# Designing a nanobody against UPF0235 protein DWC01_06630

The target is the archaeal UPF0235 protein DWC01_06630.

Target sequence: MDLGRCLTSTLDGAVVLDVEVQPGSTRQGVTGYNKWRSRLCVAVRVEAKQGQANQALVHVLAAQFGIKVAQIEVSTGHRSKQKSLRITASTHTELLERMRVLVEAVQ

Starting nanobody, numbered sequentially: QLQLVESGGGLVQAGGSLRLSCTASGSPTLMGWFRQGPGKEREFVAVITRSGRTTYYVDSVKGRFTISRDNAKNTLYLQMNSLKSEDTAVYYCAALDLDSLDSFWYWGKGTRVTVSS

Predicted starting complex, target first:
């Protein structure tokens, strides 16, 4: 299972993270990895209404990765469960290792 | 609410060693250490999973610091070797319980580490 497939380095030094979001969940945070879609699985409590899921997603991932909210934003898929986030706070390697910790913790 | 109590901070000479401890009121899925140096923002230091199989360290402490936990005692440790003046900070125990409904880090009050030259 290759977690690196959900991470793409950009030429301007950011990293793009591909996620699959489950809104309306009793859980909040990283829940696993979808190897078929190459996406980090993330749950949020808010329903998928009025952009609330995007804000919850950003806050949850910022908290779990230990970065600031201003350093992470939804870049594509604003109205889709399959989203991409642009992250400027960390290197590809740092994010990959933090994801390994989070995915292992939920298994 | 999960409670975290740190201990083991103090004054130590550069090149010395110090061991921090943190007792938790439960067994969270993720525990770690953050630190805040004088005039700096709080930064990540190290994290360990409940199983102890997966750890991560910020590059500046790799090879010098070792994180571990004793789940029987609900206690987290940070062994700090080869200390440098730039390691001077308040060290915070932190926990994230991915089994709970909450998704944010719980923080201890911190323990001060001062490394003198």
């Amino acid at each position: 299972m290759d977690l690196g497939r959900c991470l793409t380095s950009t030429l301007d030094g950011a990293v793009v993270l591909d996620v699959e979001v489950q809104p309306g969940s009793t859980r909040q945070g990283v829940t696993g990895y979808n190897k078929w879609r190459s996406r980090l699985c993330v749950a949020v409590r808010v329903e998928a209404k009025q952009g609330q899921a995007n804000q919850a997603l950003v806050h949850v991932l910022a908290a779990q990765f230990g970065i600031k909210v201003a350093q992470i934003e939804v870049s594509t898929g604003h109205r889709s469960k399959q989203k991409s986030l642009r992250i400027t706070a960390s290197t590809h390697t740092e994010l990959l290792e933090r994801m390994r910790v989070l995915v292992e913790a939920v298994q | 609410q999960l409670q975290l109590v740190e201990s083991g901070g103090g004054l130590v000479q550069a090149g010395g060693s110090l061991r921090l401890s943190c007792t938790a009121s439960g067994s969270p899925t993720l525990m770690g250490w953050f630190r805040q140096g004088p005039g700096k923002e709080r930064e990540f230091v190290a994290v360990i999973t409940r199983s102890g199989r997966t750890t991560y360290y910020v590059d500046s402490v790799k090879g010098r610091f070792t994180i571990s936990r004793d789940n029987a005692k609900n206690t987290l440790y940070l062994q700090m070797n080869s200390l440098k003046s730039e390691d001077t900070a308040v060290y915070y125990c932190a926990a994230l319980d991915l089994d709970s409904l909450d998704s944010f880090w719980y923080w201890g009050k911190g323990t001060r580490v001062t490394v003198s030259s």

All structures and binding effects here are computed predictions, and experiments might show otherwise.

## Round 1

Problem: Binder Tyr56 rests against target Glu97 and Arg98. Binder Leu98 touches target Ala105 and Val106, and its backbone hydrogen-bonds to target Arg27. What do the mutations Y56R and L98D do?

Solution: They are predicted to impair binding, so the starting design remains the reference, our best so far. No reliable pose emerges. Arginine may repel target Arg98, or aspartate may suit its nonpolar neighbors poorly.

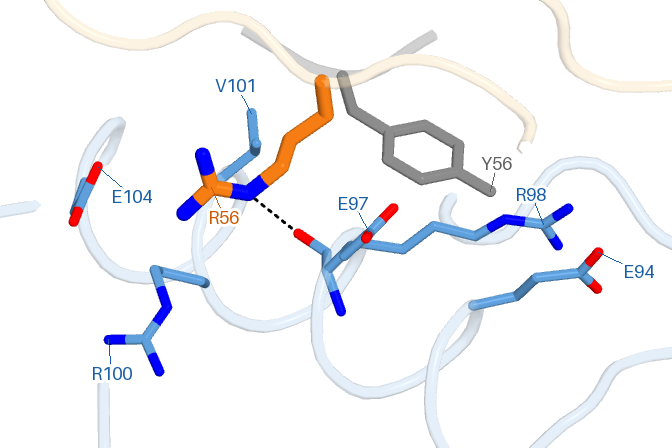
Y56R, with the old side chain gray, the new one orange, and target residues including Glu97 and Arg98 blue. These views use one predicted model apiece and draw its polar contacts as dashes; the text counts only contacts that most of the models share.

## Round 2

Problem: Binder Leu30, Val47 and Thr54 all touch target Val101. What if L30F, V47E and T54Q accompany Y56V?

Solution: The calculation disfavors the set and cannot place the binder confidently. A charge beside nonpolar target Val101 is one possible cause.

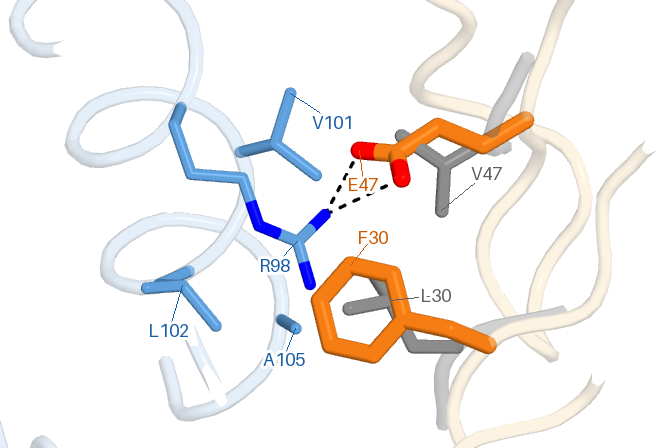
L30F and V47E near target Arg98, Val101 and Ala105.

## Round 3

Problem: Binder Thr49 and Thr54 contact target Val101 and Glu104, while binder Asp102 and Ser103 lie by target Gln28. How do T49K, T54N, D102H and S103N fare?

Solution: This variant is predicted to bind worse. Its pose is uncertain, but losing the hydrogen bond from Thr49 to target Glu104 could matter.

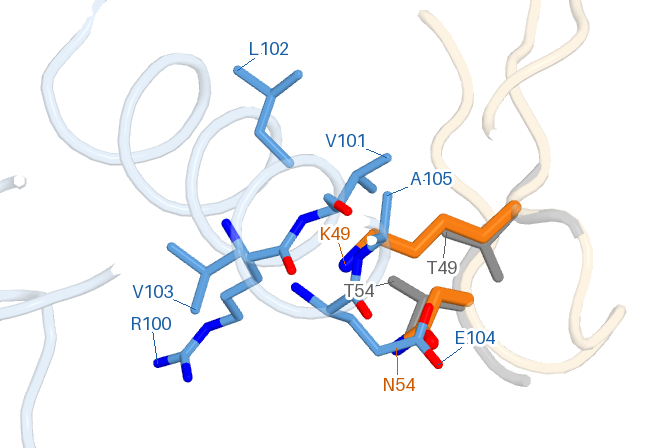
T49K and T54N, overlaid on the reference pose, near target Val101 and Glu104.

## Round 4

Problem: Binder Leu96 touches target Gln64, the Leu101 backbone bonds to target Arg45, and Trp105 bonds to the backbone of target Ala63. What follows from L96M, L101I and W105Y, plus T54A?

Solution: Predicted binding is essentially unchanged, and the reference stays. Ala54 and Met96 preserve their packing, Ile101 adds packing against target Arg45, and Tyr105 loses the hydrogen bond. Gains and losses may cancel.

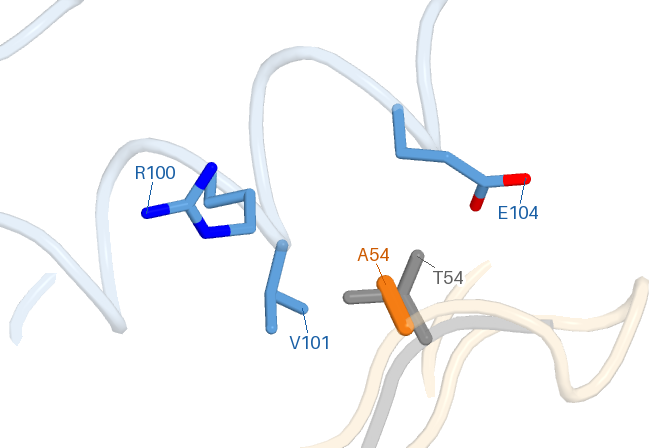
T54A beside target Val101 and Glu104.

## Round 5

Problem: Binder Arg53 forms a salt bridge with target Glu104, and Thr55 grazes target Val101. What about R53N and T55M, with D102E and W105V?

Solution: Together they are predicted to destabilize the complex. No dependable pose is found, though giving up both the salt bridge and the Trp105 hydrogen bond seems costly.

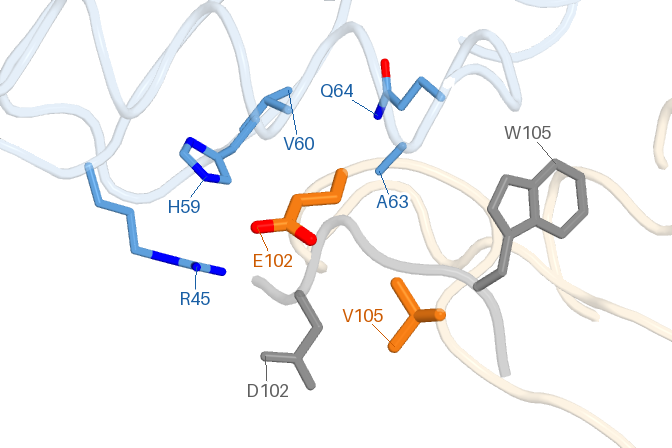
D102E and W105V, overlaid on the reference pose, near target Arg45, Ala63 and Gln64.

## Round 6

Problem: Binder Thr29 skims target Ala105, and Val47 meets target Val101. What happens when T29F and V47I enlarge both?

Solution: The pair is predicted to diminish binding. Crowding is conceivable, but there is no trustworthy structure to show it.

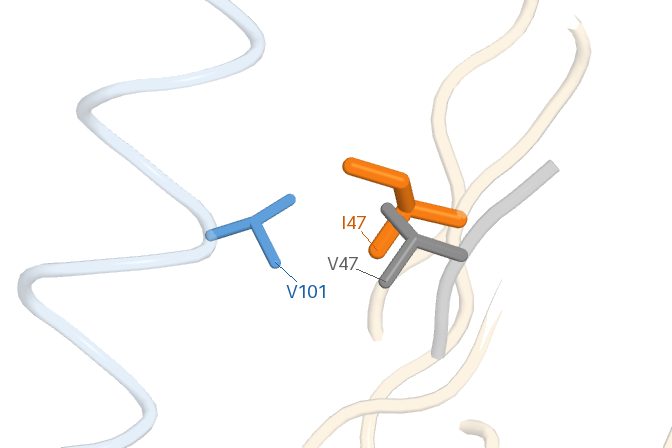
V47I beside target Val101.

## Round 7

Problem: Binder Val47 and Thr49 share target Val101, and Thr49 also bonds to target Glu104. How do V47Y and T49N compare?

Solution: They are disfavored by the calculation, with no settled pose. Tyrosine may be too bulky, or asparagine may not reproduce threonine's contacts.

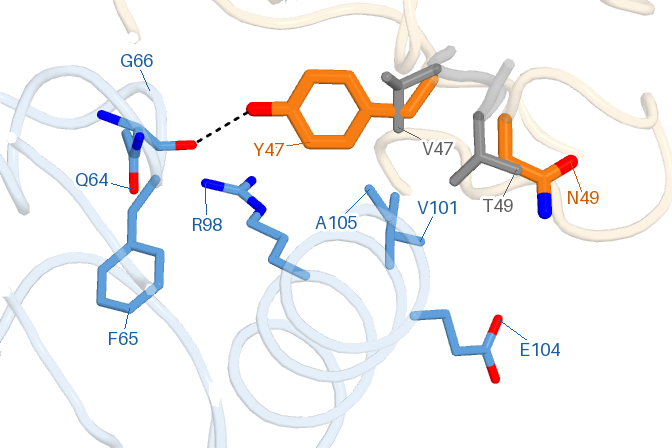
V47Y and T49N near target Arg98, Val101 and Glu104.

## Round 8

Problem: Binder Leu98 and Leu101 bond through their backbones to target Arg27 and Arg45, respectively. What do L98M and L101I change?

Solution: They are predicted to improve binding, and the variant becomes the reference. Both bonds persist, and Met98 additionally reaches target Val30 and Gln64, while packing shifts elsewhere. Flexible methionine may fit this surface better, although its effect is not isolated.

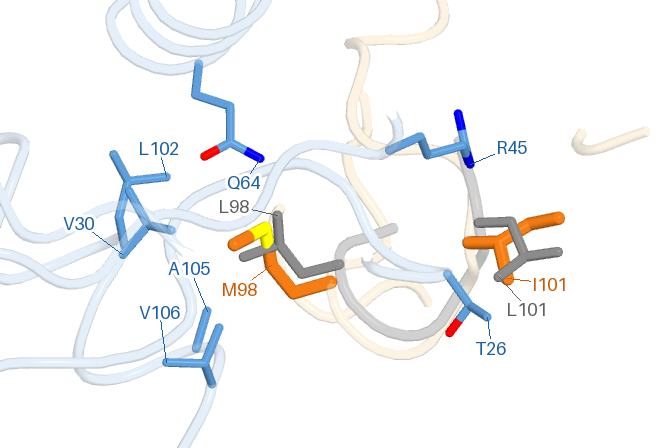
L98M and L101I among target Val30, Arg45, Gln64 and Val106.

## Round 9

Problem: Binder Arg53 now only grazes target Glu104. Binder Thr54, Asp99 and Ser103 hydrogen-bond to target Glu104, Arg27 and Gln28, respectively. What of R53K, T54A, D99Y and S103A?

Solution: The four are predicted to boost binding and are carried forward. Lys53 and Ala54 lie against target Glu104, and Ala103 against target Gln28. Tyr99 leans on target Arg27 and bonds to the backbone of target Val106. These contacts may outweigh the lost hydrogen bonds, including that of Met98.

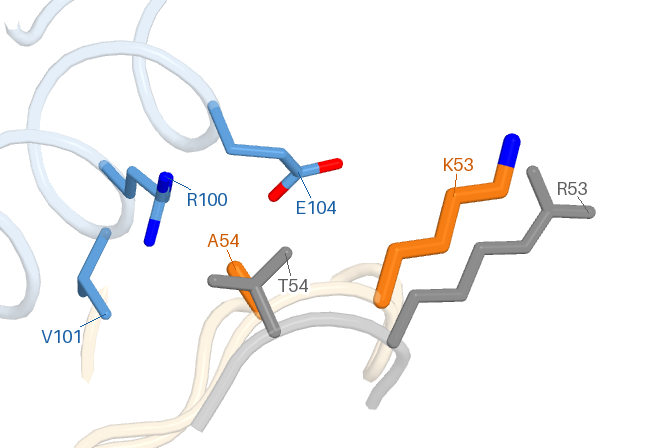
T54A and R53K near target Arg100, Val101 and Glu104.

## Round 10

Problem: Binder Thr29, Thr49 and Ala54 line the target helix bearing Val101, Glu104 and Ala105, while binder Asp102 has no steady partner. How do T29V, T49H, A54I and D102Y perform?

Solution: The variant is predicted to bind far worse. His49 retains only target Ala105, and binder Phe44 loses its packing. Histidine probably cannot replace threonine's compact fit and bond to target Glu104, though the other mutations may contribute.

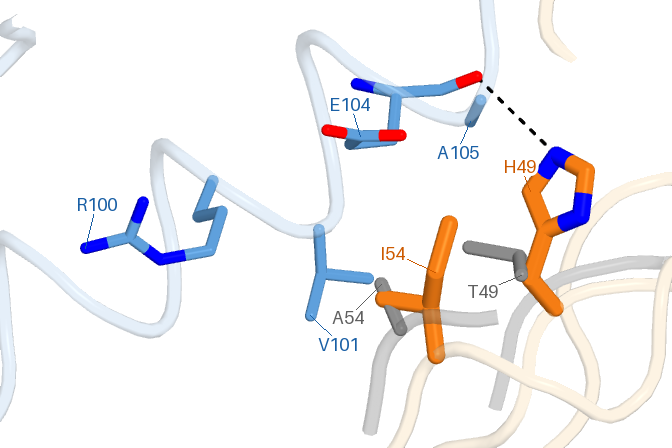
T49H and A54I facing target Val101, Glu104 and Ala105.

## Round 11

Problem: Binder Thr55 brushes target Val101, and the Ile101 backbone bonds to target Arg45. What do T55W and I101D bring?

Solution: They are predicted to destabilize the complex greatly. No credible pose remains to explain why. Tryptophan's bulk or the loss of nonpolar isoleucine could outweigh any attraction to target Arg45.

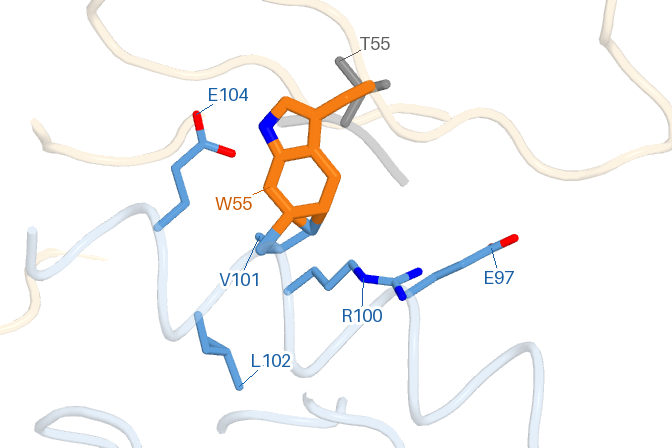
T55W near target Glu97, Arg100 and Val101.

## Round 12

Problem: Binder Leu30 contacts target Val101 and Ala105, and binder Leu96 meets target Gln64. What if L30F and L96H introduce rings?

Solution: The calculation strongly disfavors them and leaves the pose unresolved. Rigid rings may fit poorly where leucines sat.

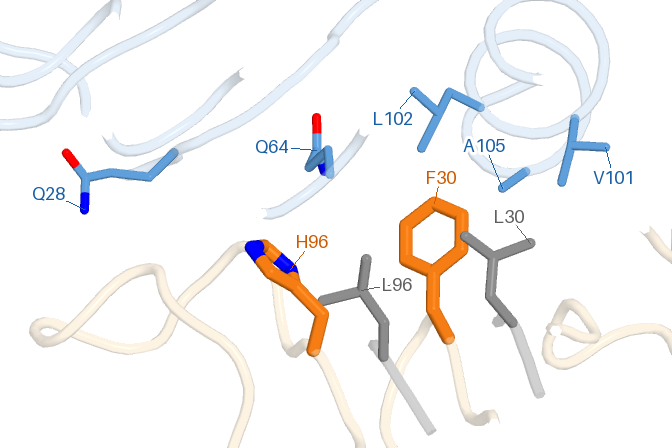
L30F and L96H near target Gln64, Val101 and Ala105.

## Round 13

Problem: Binder Tyr56 touches target Glu97 and hydrogen-bonds to target Arg98, while Phe104 rests on target Ala63. Where do Y56E and F104L lead?

Solution: They are predicted to stabilize the complex, giving a new reference. Glu56 forms a salt bridge with target Arg98, Leu104 hardly reaches target Ala63, and binder Phe44 loses its packing. The bridge plausibly outweighs repulsion from target Glu97.

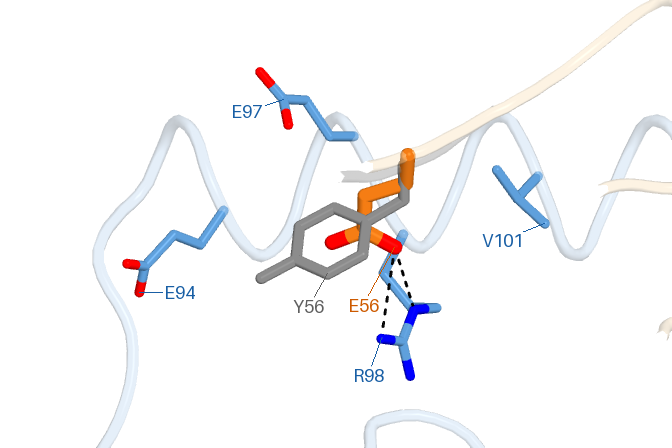
Y56E beside target Glu97 and Arg98.

## Round 14

Problem: Binder Glu56 pairs with target Arg98, Leu30 touches target Val101, and Leu96 meets target Gln64. What results from T29S, L30I, E56Y and L96M?

Solution: The combination is predicted to diminish binding. Ile30 and Phe44 gain packing, but the salt bridge goes and Tyr99 leaves target Arg27. This again suggests, without isolating it, that negative charge helps at binder position 56.

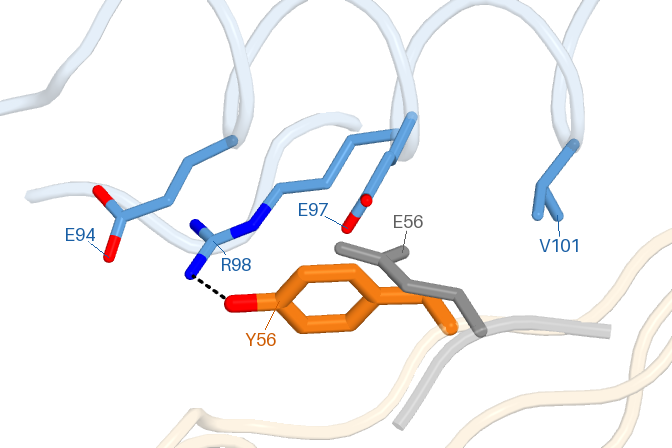
E56Y beside target Glu97 and Arg98.

## Round 15

Problem: Binder Ser51 hydrogen-bonds to target Glu104, and Trp105 to the backbone of target Ala63. How do S51E and W105Y fare?

Solution: They are predicted to impair binding severely. Glu51 finds no steady partner, Tyr105 merely touches target Ala63, and binder Thr49 and Ala103 lose hydrogen bonds. Since the round 4 combination tolerated W105Y, repulsion between Glu51 and target Glu104 is the likelier cause.

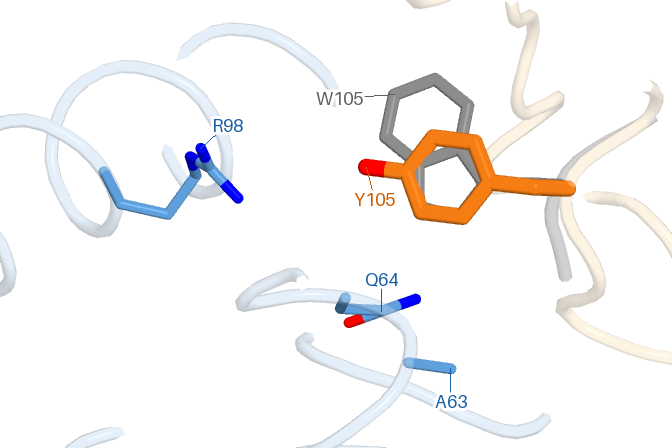
W105Y near target Ala63 and Gln64.

## Round 16

Problem: Binder Thr29 still skims target Ala105, and Trp105 bonds to target Ala63. What about T29F with W105L?

Solution: This variant is predicted to bind much worse, and its placement is uncertain. Leucine cannot supply tryptophan's hydrogen bond, and phenylalanine may crowd the target helix.

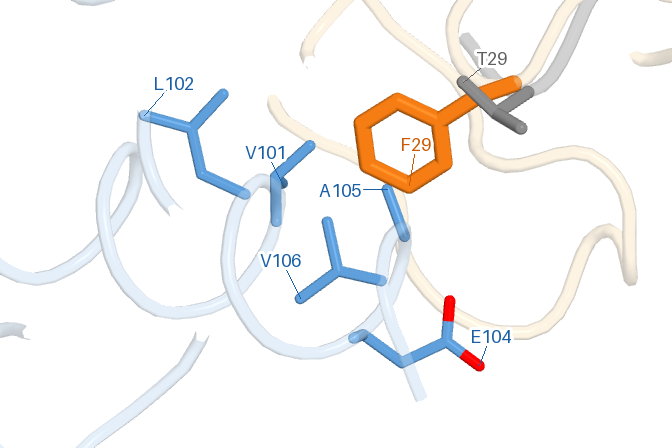
T29F, overlaid on the reference pose, near target Ala105 and Val106.

## What the predictions favor

The best design comes from round 13 and is predicted to bind far better than the start. It carries R53K, T54A, Y56E, L98M, D99Y, L101I, S103A and F104L.

Final sequence: QLQLVESGGGLVQAGGSLRLSCTASGSPTLMGWFRQGPGKEREFVAVITRSGKATEYVDSVKGRFTISRDNAKNTLYLQMNSLKSEDTAVYYCAALDMYSIDALWYWGKGTRVTVSS

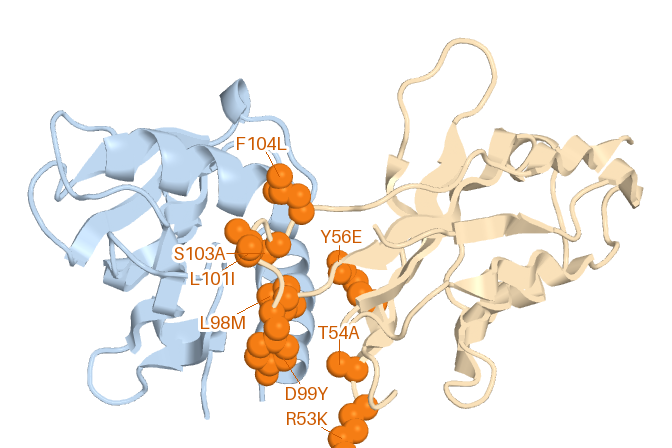
The final complex, with the target pale blue, the binder pale orange and the changed side chains as orange spheres.

The predictions favor compact side chains around target Val101, supplied by binder Leu30, Val47, Thr49 and Ala54. They favor small hydroxyl donors, binder Thr49 and Ser51, at target Glu104. Complementary charges pair binder Glu56, Glu41 and Lys62 with target Arg98, Lys68 and Glu97, respectively.

In the binder's long loop, the favored set is nonpolar Leu96, Met98 and Ile101, small Ala103, and the hydrogen-bonding aromatics Tyr99 and Trp105.

Because mutations always came in groups, the cautions are inferences: avoid acids at binder positions 51, 98 and 101, positive charge at 56, and bulky rings at 29, 30, 47 and 49.